The target is an HTH cro/C1-type domain-containing protein from Desulforamulus: MVMQLRSLLKHIVDDRGLSIQQVAKDIDYDINAVEELYYDEMDCYPRELVAKLCTYLGIPVSDLFGLEGE

The starting binder is an antibody Fv, with each chain numbered sequentially from its first residue: VH: QVQLVQSGAEVKKPGASVKVSCKASGYNFRDHRINWVRQATGQGLEWMGGMAPYSGKAGYAQKFQGRVTMTTNTAISTAYMELSSLRSEDTAVYYCVRKAHKYRGKVVLYYYDPWGQGTLVTVSS VL: QSVLTQPPSASGTPGQRVTISCSGSSSNIGIGGVSWYQQLPGTAPKLLIYSNNNRPSGVPDRFSGSKSGTSASLAIGGLQSEDEADYYCAATPSGSRHVWVFGGGTRLTVL

The predicted pose of the binder on its target:
């Protein structure tokens, strides 16, 4: 059984009171890609996007992602 | 309170189209996918497809490819399902359902709630 | 077309414990697990259990869910006459994160 990988970006961004627009501007990345990850609709994760988000948010990569569970 | 309220019952002739609306309230419409499920009288539940309101992207069950279109109007928090080339076997109650999520630490939990009240579509031959 | 298998019917008497099974395969049981829905006659389905064993607010604790391997079970303890309904399991197949599949449904009769 392979557990489903999930983006936690929405949880982090919302908890900090940030907007998608501000995050995309601050990391200088395509807002559509940031939005896609925020809504957990992105199937393939660009290395640059993940690196920029983790650097910007001050989090390890392991905090950006979770698993679907119970 | 979170609600999905659907448009009223429809009677259609074979070959026609029907468009069912589903108005959401009590949550941020862009945050959660909307799914459509139908149920013929005395039959089980059948998934038709779903869509993401933020992007407008939809995915359909293979059985309905080419006959179904799912759209939204985010300004009024409303989802639509249109089914064309109707036949008698399309007679069913049509439901919209929100796919919601919540977080428990690093675990994401998904649940399908609420359901709309259902819209009966009758296709008389 | 249902890839999840449920018995078509089940029965019990008031106060008994009844279980309803849902069998799938490794390819159609998703990581989010199994959800269960109650459909009273003439009404929309109502969420009973999600993510295998979680009850939403408002669902009595006599309803419980479990999963083992490629099978899931809904248990209803202290059976009541208002529990007479159709019950459906549902899951997301592996590799198809937005697809939703249902069991064929189980009609529960309270005798």
């Amino acid at each position: 059984m392979v557990m489903q990988l999930r983006s936690l970006l929405k949880h982090i961004v919302d908890d900090r009171g940030l907007s998608i627009q501000q995050v995309a501007k601050d990391i200088d990345y395509d807002i559509n890609a940031v939005e896609e990850l925020y809504y957990d609709e992105m199937d393939c994760y660009p290395r640059e996007l993940v690196a920029k988000l983790c650097t910007y948010l001050g989090i390890p990569v392991s905090d950006l992602f979770g698993l679907e569970g119970e | 309170q979170v609600q999905l309220v659907q448009s009223g019952a429809e009677v259609k002739k074979p070959g026609a189209s029907v468009k069912v609306s589903c108005k959401a309230s009590g949550y941020n419409f862009r945050d959660h996918r909307i799914n459509w499920v139908r149920q013929a009288t005395g039959q089980g539940l059948e998934w038709m497809g779903g869509m993401a309101p933020y992007s407008g992207k939809a995915g359909y069950a293979q059985k309905f490819q080419g006959r179904v279109t799912m759209t939204t109007n985010t300004a009024i928090s409303t989802a639509y399902m249109e089914l064309s080339s109707l036949r008698s076997e399309d007679t069913a109650v049509y439901y919209c359902v929100r796919k919601a999520h919540k977080y428990r630490g690093k675990v994401v939990l998904y649940y399908y709630d609420p359901w709309g009240q259902g819209t009966l579509v009758t296709v008389s031959s | 077309q249902s890839v999840l298998t449920q018995p078509p019917s089940a029965s019990g008497t008031p106060g008994q414990r009844v279980t309803i099974s849902c069998s799938g395969s490794s390819s159609n049981i998703g990581i989010g697990g199994v959800s269960w829905y109650q459909q009273l006659p003439g009404t929309a389905p109502k969420l009973l259990i999600y993510s295998n064993n979680n009850r939403p607010s408002g669902v009595p604790d006599r309803f419980s869910g479990s999963k083992s391997g490629t099978s899931a079970s809904l248990a209803i303890g202290g059976l009541q006459s208002e529990d007479e309904a159709d019950y459906y399991c549902a899951a997301t197949p592996s590799g198809s994160r937005h697809v939703w599949v249902f069991g064929g449904g189980t009609r529960l009769t309270v005798l």

All structures and binding effects described here are computed estimates, not measurements, and only experiments could confirm them.

## Trial 1: heavy-chain Y54R/K106R

Heavy-chain Y54R/K106R: predicted binding deteriorates sharply versus the template, which stays as it was. In the template, heavy-chain Tyr54 in CDR-H2 lies against target Glu35, Tyr39 and Glu41. Heavy-chain Lys106 in CDR-H3 pairs its charge with target Asp63, hydrogen-bonds to the backbone of Ser62, and shares a backbone-to-backbone hydrogen bond with Leu67. Neither new arginine settles into a position the model trusts, so its contacts cannot be read. Arginine keeps the positive charge of Lys106, which suggests that charge alone does not rescue this pair. The trial cannot say which mutation does more harm.

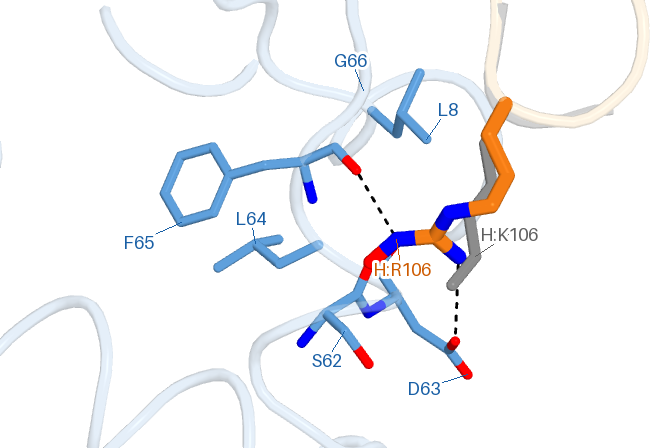
Close-up of heavy-chain K106R near target Leu8, Ser62 and Asp63, with the old side chain in gray, the new one in orange and the target's residues in blue. Throughout, dashed lines are the polar contacts of just the one model drawn; a bond that most other predictions lack is treated as absent in the text.

## Trial 2: light-chain G33F

Assuming the binder acquires light-chain G33F, the complex with the target is predicted to be more stable, and the mutation enters the template. Gly33 sits in CDR-L1 and has no steady contact with the target. Phe33 lies against target Met1, Glu68 and Gly69. The likely reason is that a bulky aromatic ring covers a surface glycine leaves bare. The gain comes even though light-chain His98 loses its hydrogen bond to target Glu41.

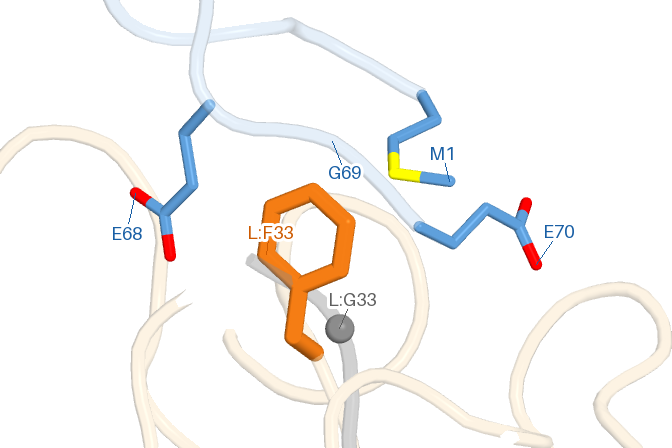
Close-up of light-chain G33F near target Met1, Glu68, Gly69 and Glu70.

## Trial 3: heavy-chain V108P

For the binder in complex with the target, the heavy-chain V108P variant is predicted to be a strongly affinity-reducing change, and the template keeps Val108. This CDR-H3 residue rests against target Arg6, while its backbone hydrogen-bonds with the backbones of Leu67 and Gly69. With proline, the model finds no reliable placement. Proline lacks the backbone N-H that other residues have, so it probably fits poorly where the backbone itself does the bonding.

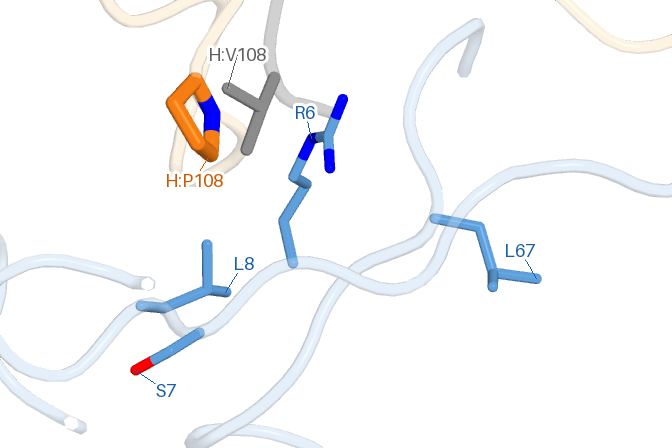
Close-up of heavy-chain V108P near target Arg6, Leu8 and Leu67.

## Trial 4: heavy-chain V107T

Heavy-chain V107T is predicted to leave binding to the target about unchanged, and the template keeps Val107. The valine, in CDR-H3, rests against target Gly69, and the threonine does the same. The two side chains are close in size and shape, and glycine offers no side chain to tell them apart, which probably explains the small effect. Threonine's added hydroxyl finds no hydrogen bond with the target in the model.

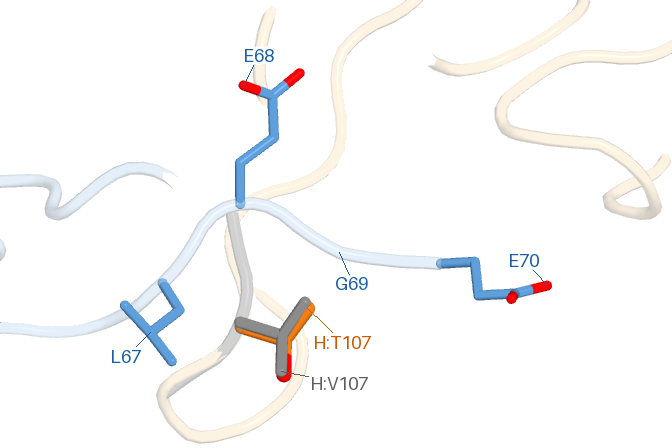
Close-up of heavy-chain V107T near target Leu67, Glu68, Gly69 and Glu70.

## Trial 5: heavy-chain K106W

Due to heavy-chain K106W, the interaction is predicted to be undermined, and Lys106 stays in the template. This mutation tests the position alone. Trp106 keeps the backbone hydrogen bond with target Leu67 and gains contact with that residue, but the salt bridge to Asp63 and the hydrogen bond to the backbone of Ser62 both disappear. The inference is that tryptophan's bulk does not make up for the missing positive charge beside an acidic residue.

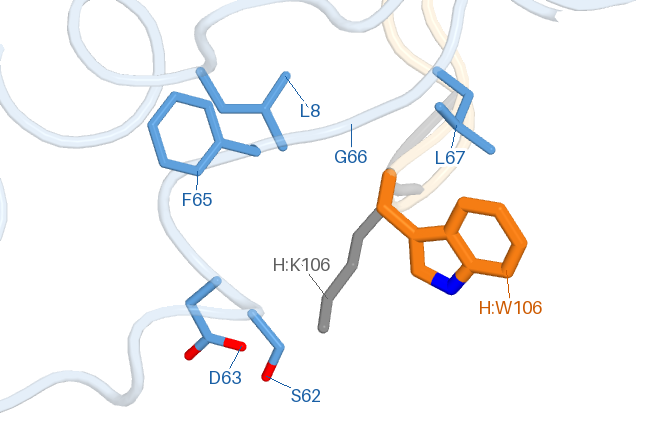
Close-up of heavy-chain K106W near target Ser62, Asp63 and Leu67.

## Trial 6: heavy-chain Y110G

Heavy-chain Y110G: predicted binding deteriorates versus the template, which keeps Tyr110. That CDR-H3 tyrosine hydrogen-bonds to target Arg6 and Asp40 and lies against Arg6 and Glu68. Gly110 only grazes Glu68. Elsewhere, light-chain Arg97 moves against target Gln4, and light-chain His98 hydrogen-bonds to Glu41, but these gains do not offset the change. Glycine has no side chain with which to hold Arg6, which probably accounts for the loss.

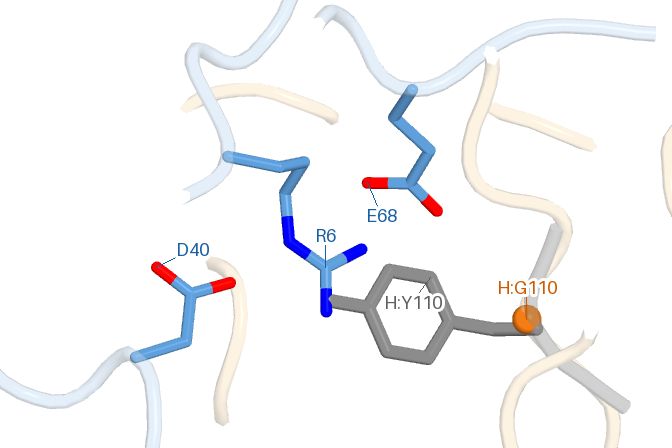
Close-up of heavy-chain Y110G near target Arg6, Asp40 and Glu68.

## Trial 7: heavy-chain K106G/light-chain F33G

Assuming the binder acquires heavy-chain K106G/light-chain F33G, the complex with the target is predicted to be far less stable, and the template is unchanged. The first mutation removes the side chain that reaches target Asp63 and Ser62. The second removes the ring lying against Met1, Glu68 and Gly69. Neither glycine has a trustworthy position in the model. Losing two side chains that touch the target fits the large drop, but the shares of the two mutations cannot be separated.

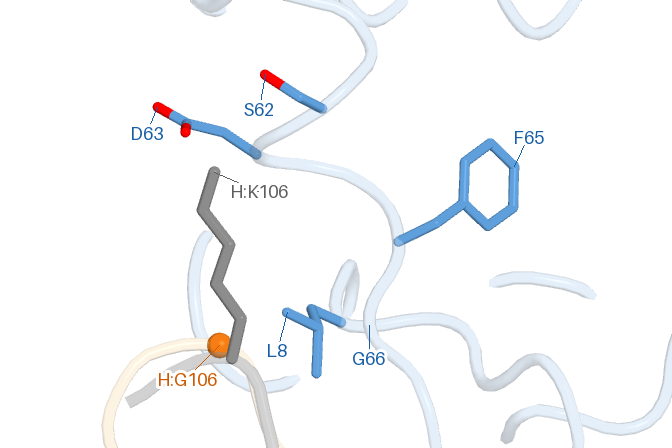
Close-up of heavy-chain K106G near target Leu8, Ser62 and Asp63.

## Trial 8: light-chain I31S

For the binder in complex with the target, the light-chain I31S variant is predicted to be an affinity-enhancing change, and Ser31 joins the template. This CDR-L1 position lies at the edge of the interface: the isoleucine only grazes target Met1, and so does the serine. Light-chain His98 regains its hydrogen bond to target Glu41. The contacts at position 31 do not explain the gain, though a small polar residue may suit a spot where isoleucine buries so little.

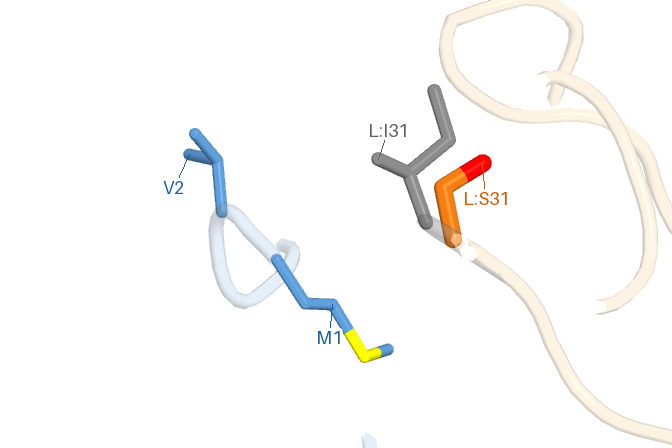
Close-up of light-chain I31S near target Met1 and Val2.

## Trial 9: heavy-chain Y110E/light-chain F33W

Heavy-chain Y110E/light-chain F33W is predicted to strengthen binding to the target, and both mutations enter the template. Heavy-chain Glu110 exchanges tyrosine's hydrogen bonds for a salt bridge with target Arg6. Light-chain Trp33 covers more than phenylalanine did, reaching Met1, Met3, Glu68, Gly69 and Glu70, and adds a hydrogen bond to Glu68.

Other contacts shift too. Light-chain Ser94 now hydrogen-bonds to Glu68 and to the backbone of Val2, and heavy-chain Arg30 to Tyr39, while heavy-chain His101 and Lys106 lose some contact with Lys10 and Asp63. Opposite charges at Arg6 and a larger aromatic surface at Met1 are both plausible reasons, but the pair must share the credit.

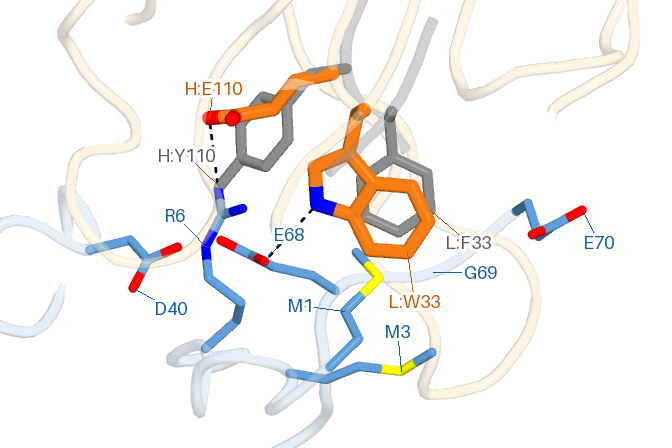
Close-up of light-chain F33W and heavy-chain Y110E near target Met1, Met3, Arg6 and Glu68.

## Trial 10: heavy-chain E110P

Due to heavy-chain E110P, the interaction is predicted to be severely undermined, and the template keeps Glu110. The glutamate rests against target Arg6 and forms a salt bridge with it. The model gives Pro110 no dependable position. Proline has no charge to offer Arg6, which probably contributes to the loss.

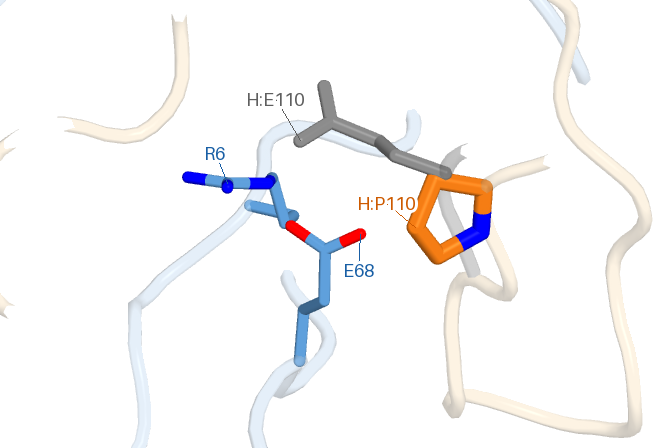
Close-up of heavy-chain E110P near target Arg6 and Glu68.

## Trial 11: light-chain W33G

Light-chain W33G: predicted binding deteriorates sharply versus the template, which keeps Trp33. This mutation tests the position by itself. Gly33 has no steady contact with the target, so the broad surface against Met1, Met3, Glu68, Gly69 and Glu70 is given up. The neighbors suffer as well: light-chain Ser94 loses its hydrogen bonds to Val2 and Glu68, and light-chain Asn53 loses its own to Glu70. The large aromatic side chain seems to help hold this whole side of the interface together.

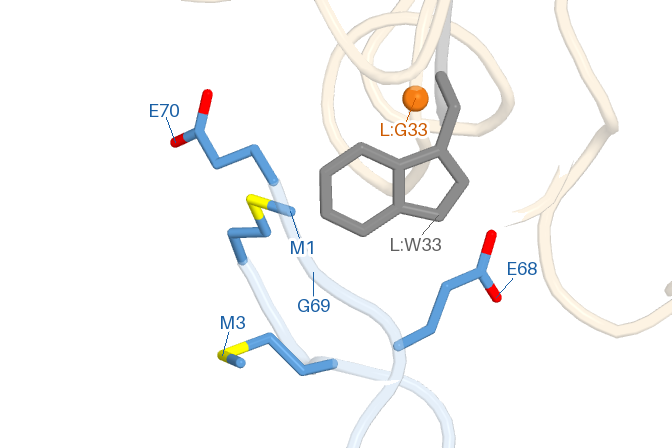
Close-up of light-chain W33G near target Met1, Met3, Glu68, Gly69 and Glu70.

## Trial 12: heavy-chain H101D

Assuming the binder acquires heavy-chain H101D, the complex with the target is predicted to be less stable, and His101 is retained. The histidine, in CDR-H3, does little more than graze target Lys10, and the aspartate merely grazes Arg6. The larger changes are nearby. Heavy-chain Arg33 loses its salt bridge with target Glu41, and heavy-chain Asp31 comes close to target Asp14, where like charges should repel. Those shifts probably outweigh new hydrogen bonds from Asp31 to Tyr39 and from heavy-chain Tyr54 to Glu41.

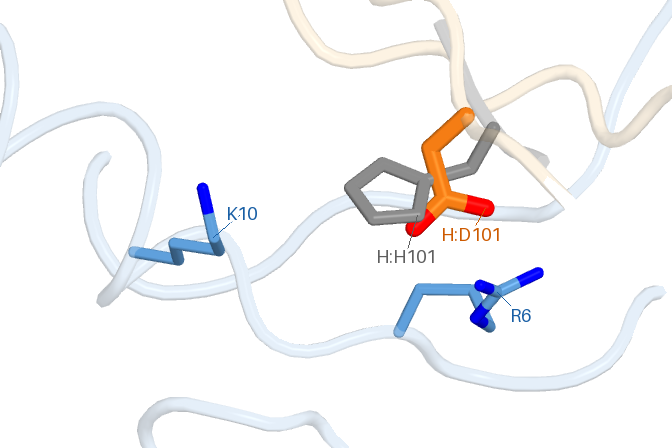
Close-up of heavy-chain H101D near target Arg6 and Lys10.

## Trial 13: light-chain S94R

For the binder in complex with the target, the light-chain S94R variant is predicted to be an affinity-reducing change, and the template keeps Ser94. This CDR-L3 serine hydrogen-bonds to target Glu68 and to the backbone of Val2. Arg94 loses both bonds and only grazes Gln4, despite carrying a charge opposite to that of Glu68. Light-chain Asn53 also loses its hydrogen bond to Glu70. The long side chain is probably too large for the place the small serine fills.

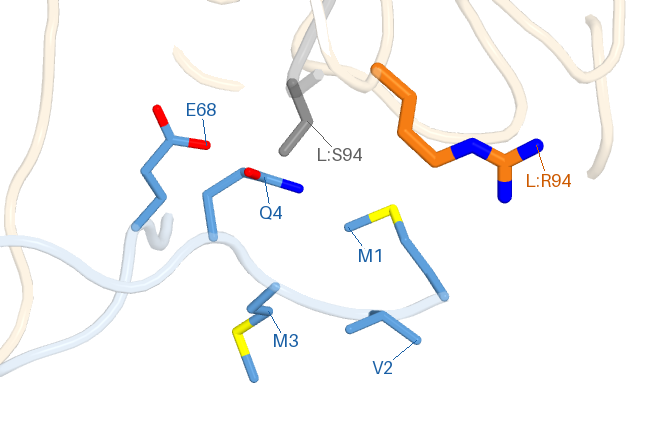
Close-up of light-chain S94R near target Val2, Gln4 and Glu68.

## Trial 14: light-chain S94L

Light-chain S94L is predicted to weaken binding to the target greatly, so Ser94 stays in the template. Leu94 makes no steady contact, and the hydrogen bonds to Val2 and Glu68 are gone. Light-chain Trp33 also loses its hydrogen bond to Glu68. Leucine's side chain cannot hydrogen-bond, which likely explains part of the loss.

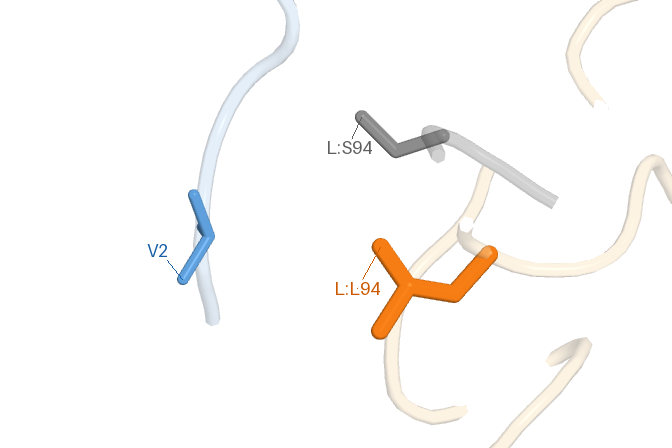
Close-up of light-chain S94L near target Val2, with the old binder laid onto the new pose.

## Trial 15: light-chain S31D

Due to light-chain S31D, the interaction is predicted to be reinforced, and Asp31 enters the template. The serine grazes target Met1, and the aspartate grazes Met1 and Val2. Light-chain Ser51 meanwhile gives up its contact with Glu70. These contacts are too slight to explain the gain, so its cause remains open.

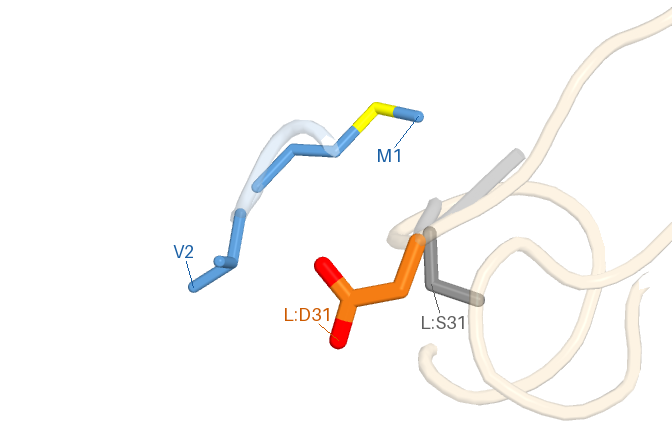
Close-up of light-chain S31D near target Met1 and Val2.

## Trial 16: heavy-chain Y54I/light-chain R97D

Heavy-chain Y54I/light-chain R97D: predicted binding deteriorates sharply versus the template, which is unchanged. Heavy-chain Tyr54 lies against target Glu35, Tyr39 and Glu41. Light-chain Arg97, in CDR-L3, forms a salt bridge with Asp40 and hydrogen-bonds to its backbone, although it also sits near the like charge of Arg6. Neither replacement has a position the model trusts. Aspartate would place a negative charge near Asp40, a likely source of trouble, but the harm cannot be divided between the two mutations.

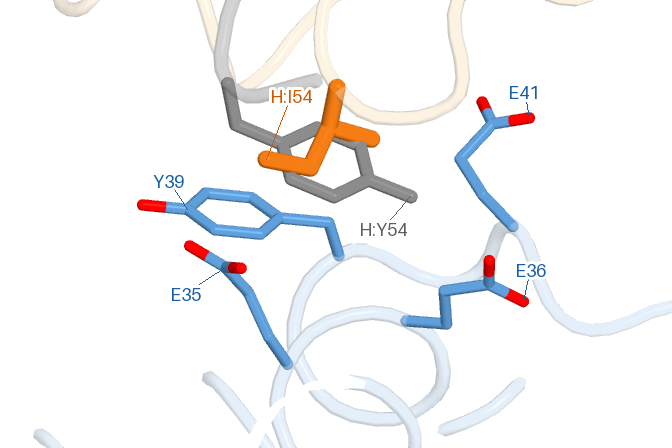
Close-up of heavy-chain Y54I near target Glu35, Glu36, Tyr39 and Glu41.

## Trial 17: heavy-chain R30I/light-chain D31I

Assuming the binder acquires heavy-chain R30I/light-chain D31I, the complex with the target is predicted to be far less stable, and the template stays as it was. Heavy-chain Arg30, in CDR-H1, forms a salt bridge with target Glu35 and hydrogen-bonds to Tyr39; Ile30 only grazes Tyr39. Light-chain Ile31 gains firmer contact with Met1, yet light-chain Trp33 and Asn53 lose hydrogen bonds to Glu68 and Glu70. The lost charge pairing at Glu35 is a likely factor, but the two mutations are not tested apart.

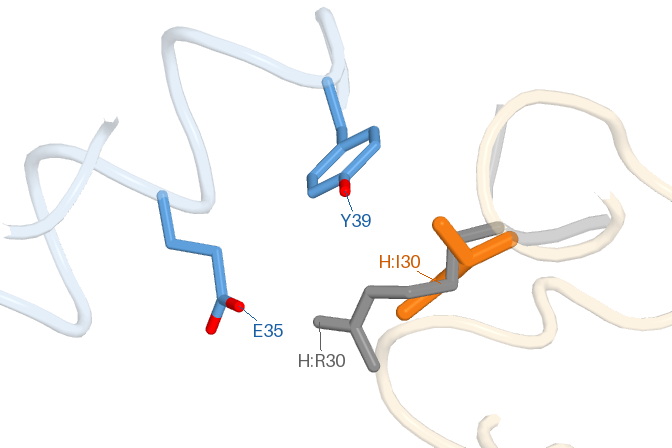
Close-up of heavy-chain R30I near target Glu35 and Tyr39.

## Trial 18: heavy-chain E110Q

For the binder in complex with the target, the heavy-chain E110Q variant is predicted to be an affinity-reducing change, and the template keeps Glu110. Gln110 still rests against target Arg6 and hydrogen-bonds to both Arg6 and Glu68. What it lacks is the negative charge, and so the salt bridge. Since glutamine is nearly the same size as glutamate, charge is the likeliest difference.

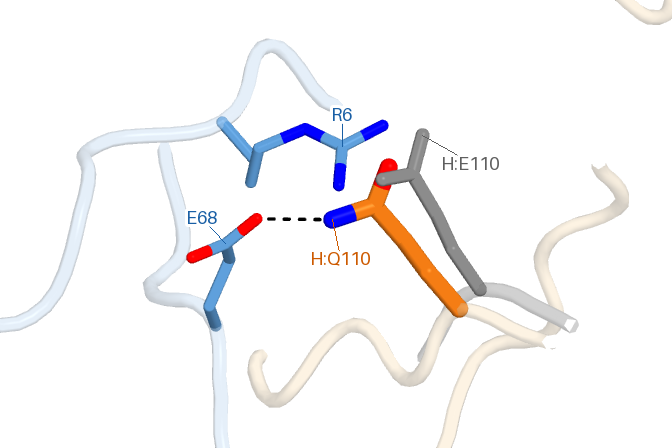
Close-up of heavy-chain E110Q near target Arg6 and Glu68.

## The best design

The best design overall is the template from trial 15, which carries heavy-chain Y110E and light-chain I31D and G33W and is predicted to bind far better than the start: VH: QVQLVQSGAEVKKPGASVKVSCKASGYNFRDHRINWVRQATGQGLEWMGGMAPYSGKAGYAQKFQGRVTMTTNTAISTAYMELSSLRSEDTAVYYCVRKAHKYRGKVVLEYYDPWGQGTLVTVSS VL: QSVLTQPPSASGTPGQRVTISCSGSSSNIGDGWVSWYQQLPGTAPKLLIYSNNNRPSGVPDRFSGSKSGTSASLAIGGLQSEDEADYYCAATPSGSRHVWVFGGGTRLTVL

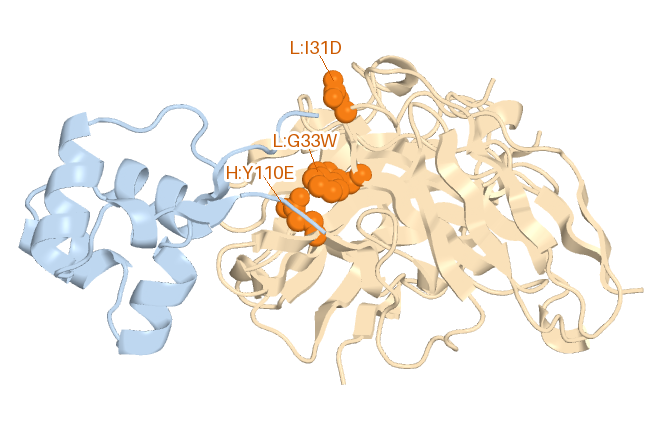
The whole final complex, with the target in pale blue, the binder in pale orange and the side chains that differ from the start shown as orange spheres.

## What this target wants from a binder

The predictions favor a large aromatic residue at light-chain position 33, against target Met1, Glu68 and Gly69. Phenylalanine beats glycine there, and removing tryptophan is very costly; tryptophan's edge over phenylalanine was seen only alongside Y110E. Beside it, light-chain position 94 favors small, polar serine over arginine or leucine. At light-chain position 31, serine improves on isoleucine and aspartate on serine, for reasons the contacts leave unclear.

In CDR-H3, heavy-chain position 110 favors a negative charge facing target Arg6, with glutamine and proline both worse than glutamate. Position 106 favors lysine near Asp63: tryptophan alone is worse, while arginine and glycine failed only in combinations. Position 108 calls for a residue that leaves the backbone free to bond, so proline is best avoided. Position 107 tolerates either valine or threonine.

The target also presents acidic residues that the binder meets with arginines: heavy-chain Arg30 at Glu35, heavy-chain Arg33 at Glu41 and light-chain Arg97 at Asp40. Keeping these, along with heavy-chain Tyr54, is the cautious choice, though Arg30, Arg97 and Tyr54 were changed only in pairs and Arg33 not at all. Heavy-chain His101 touches little, yet aspartate there is predicted to disturb its surroundings.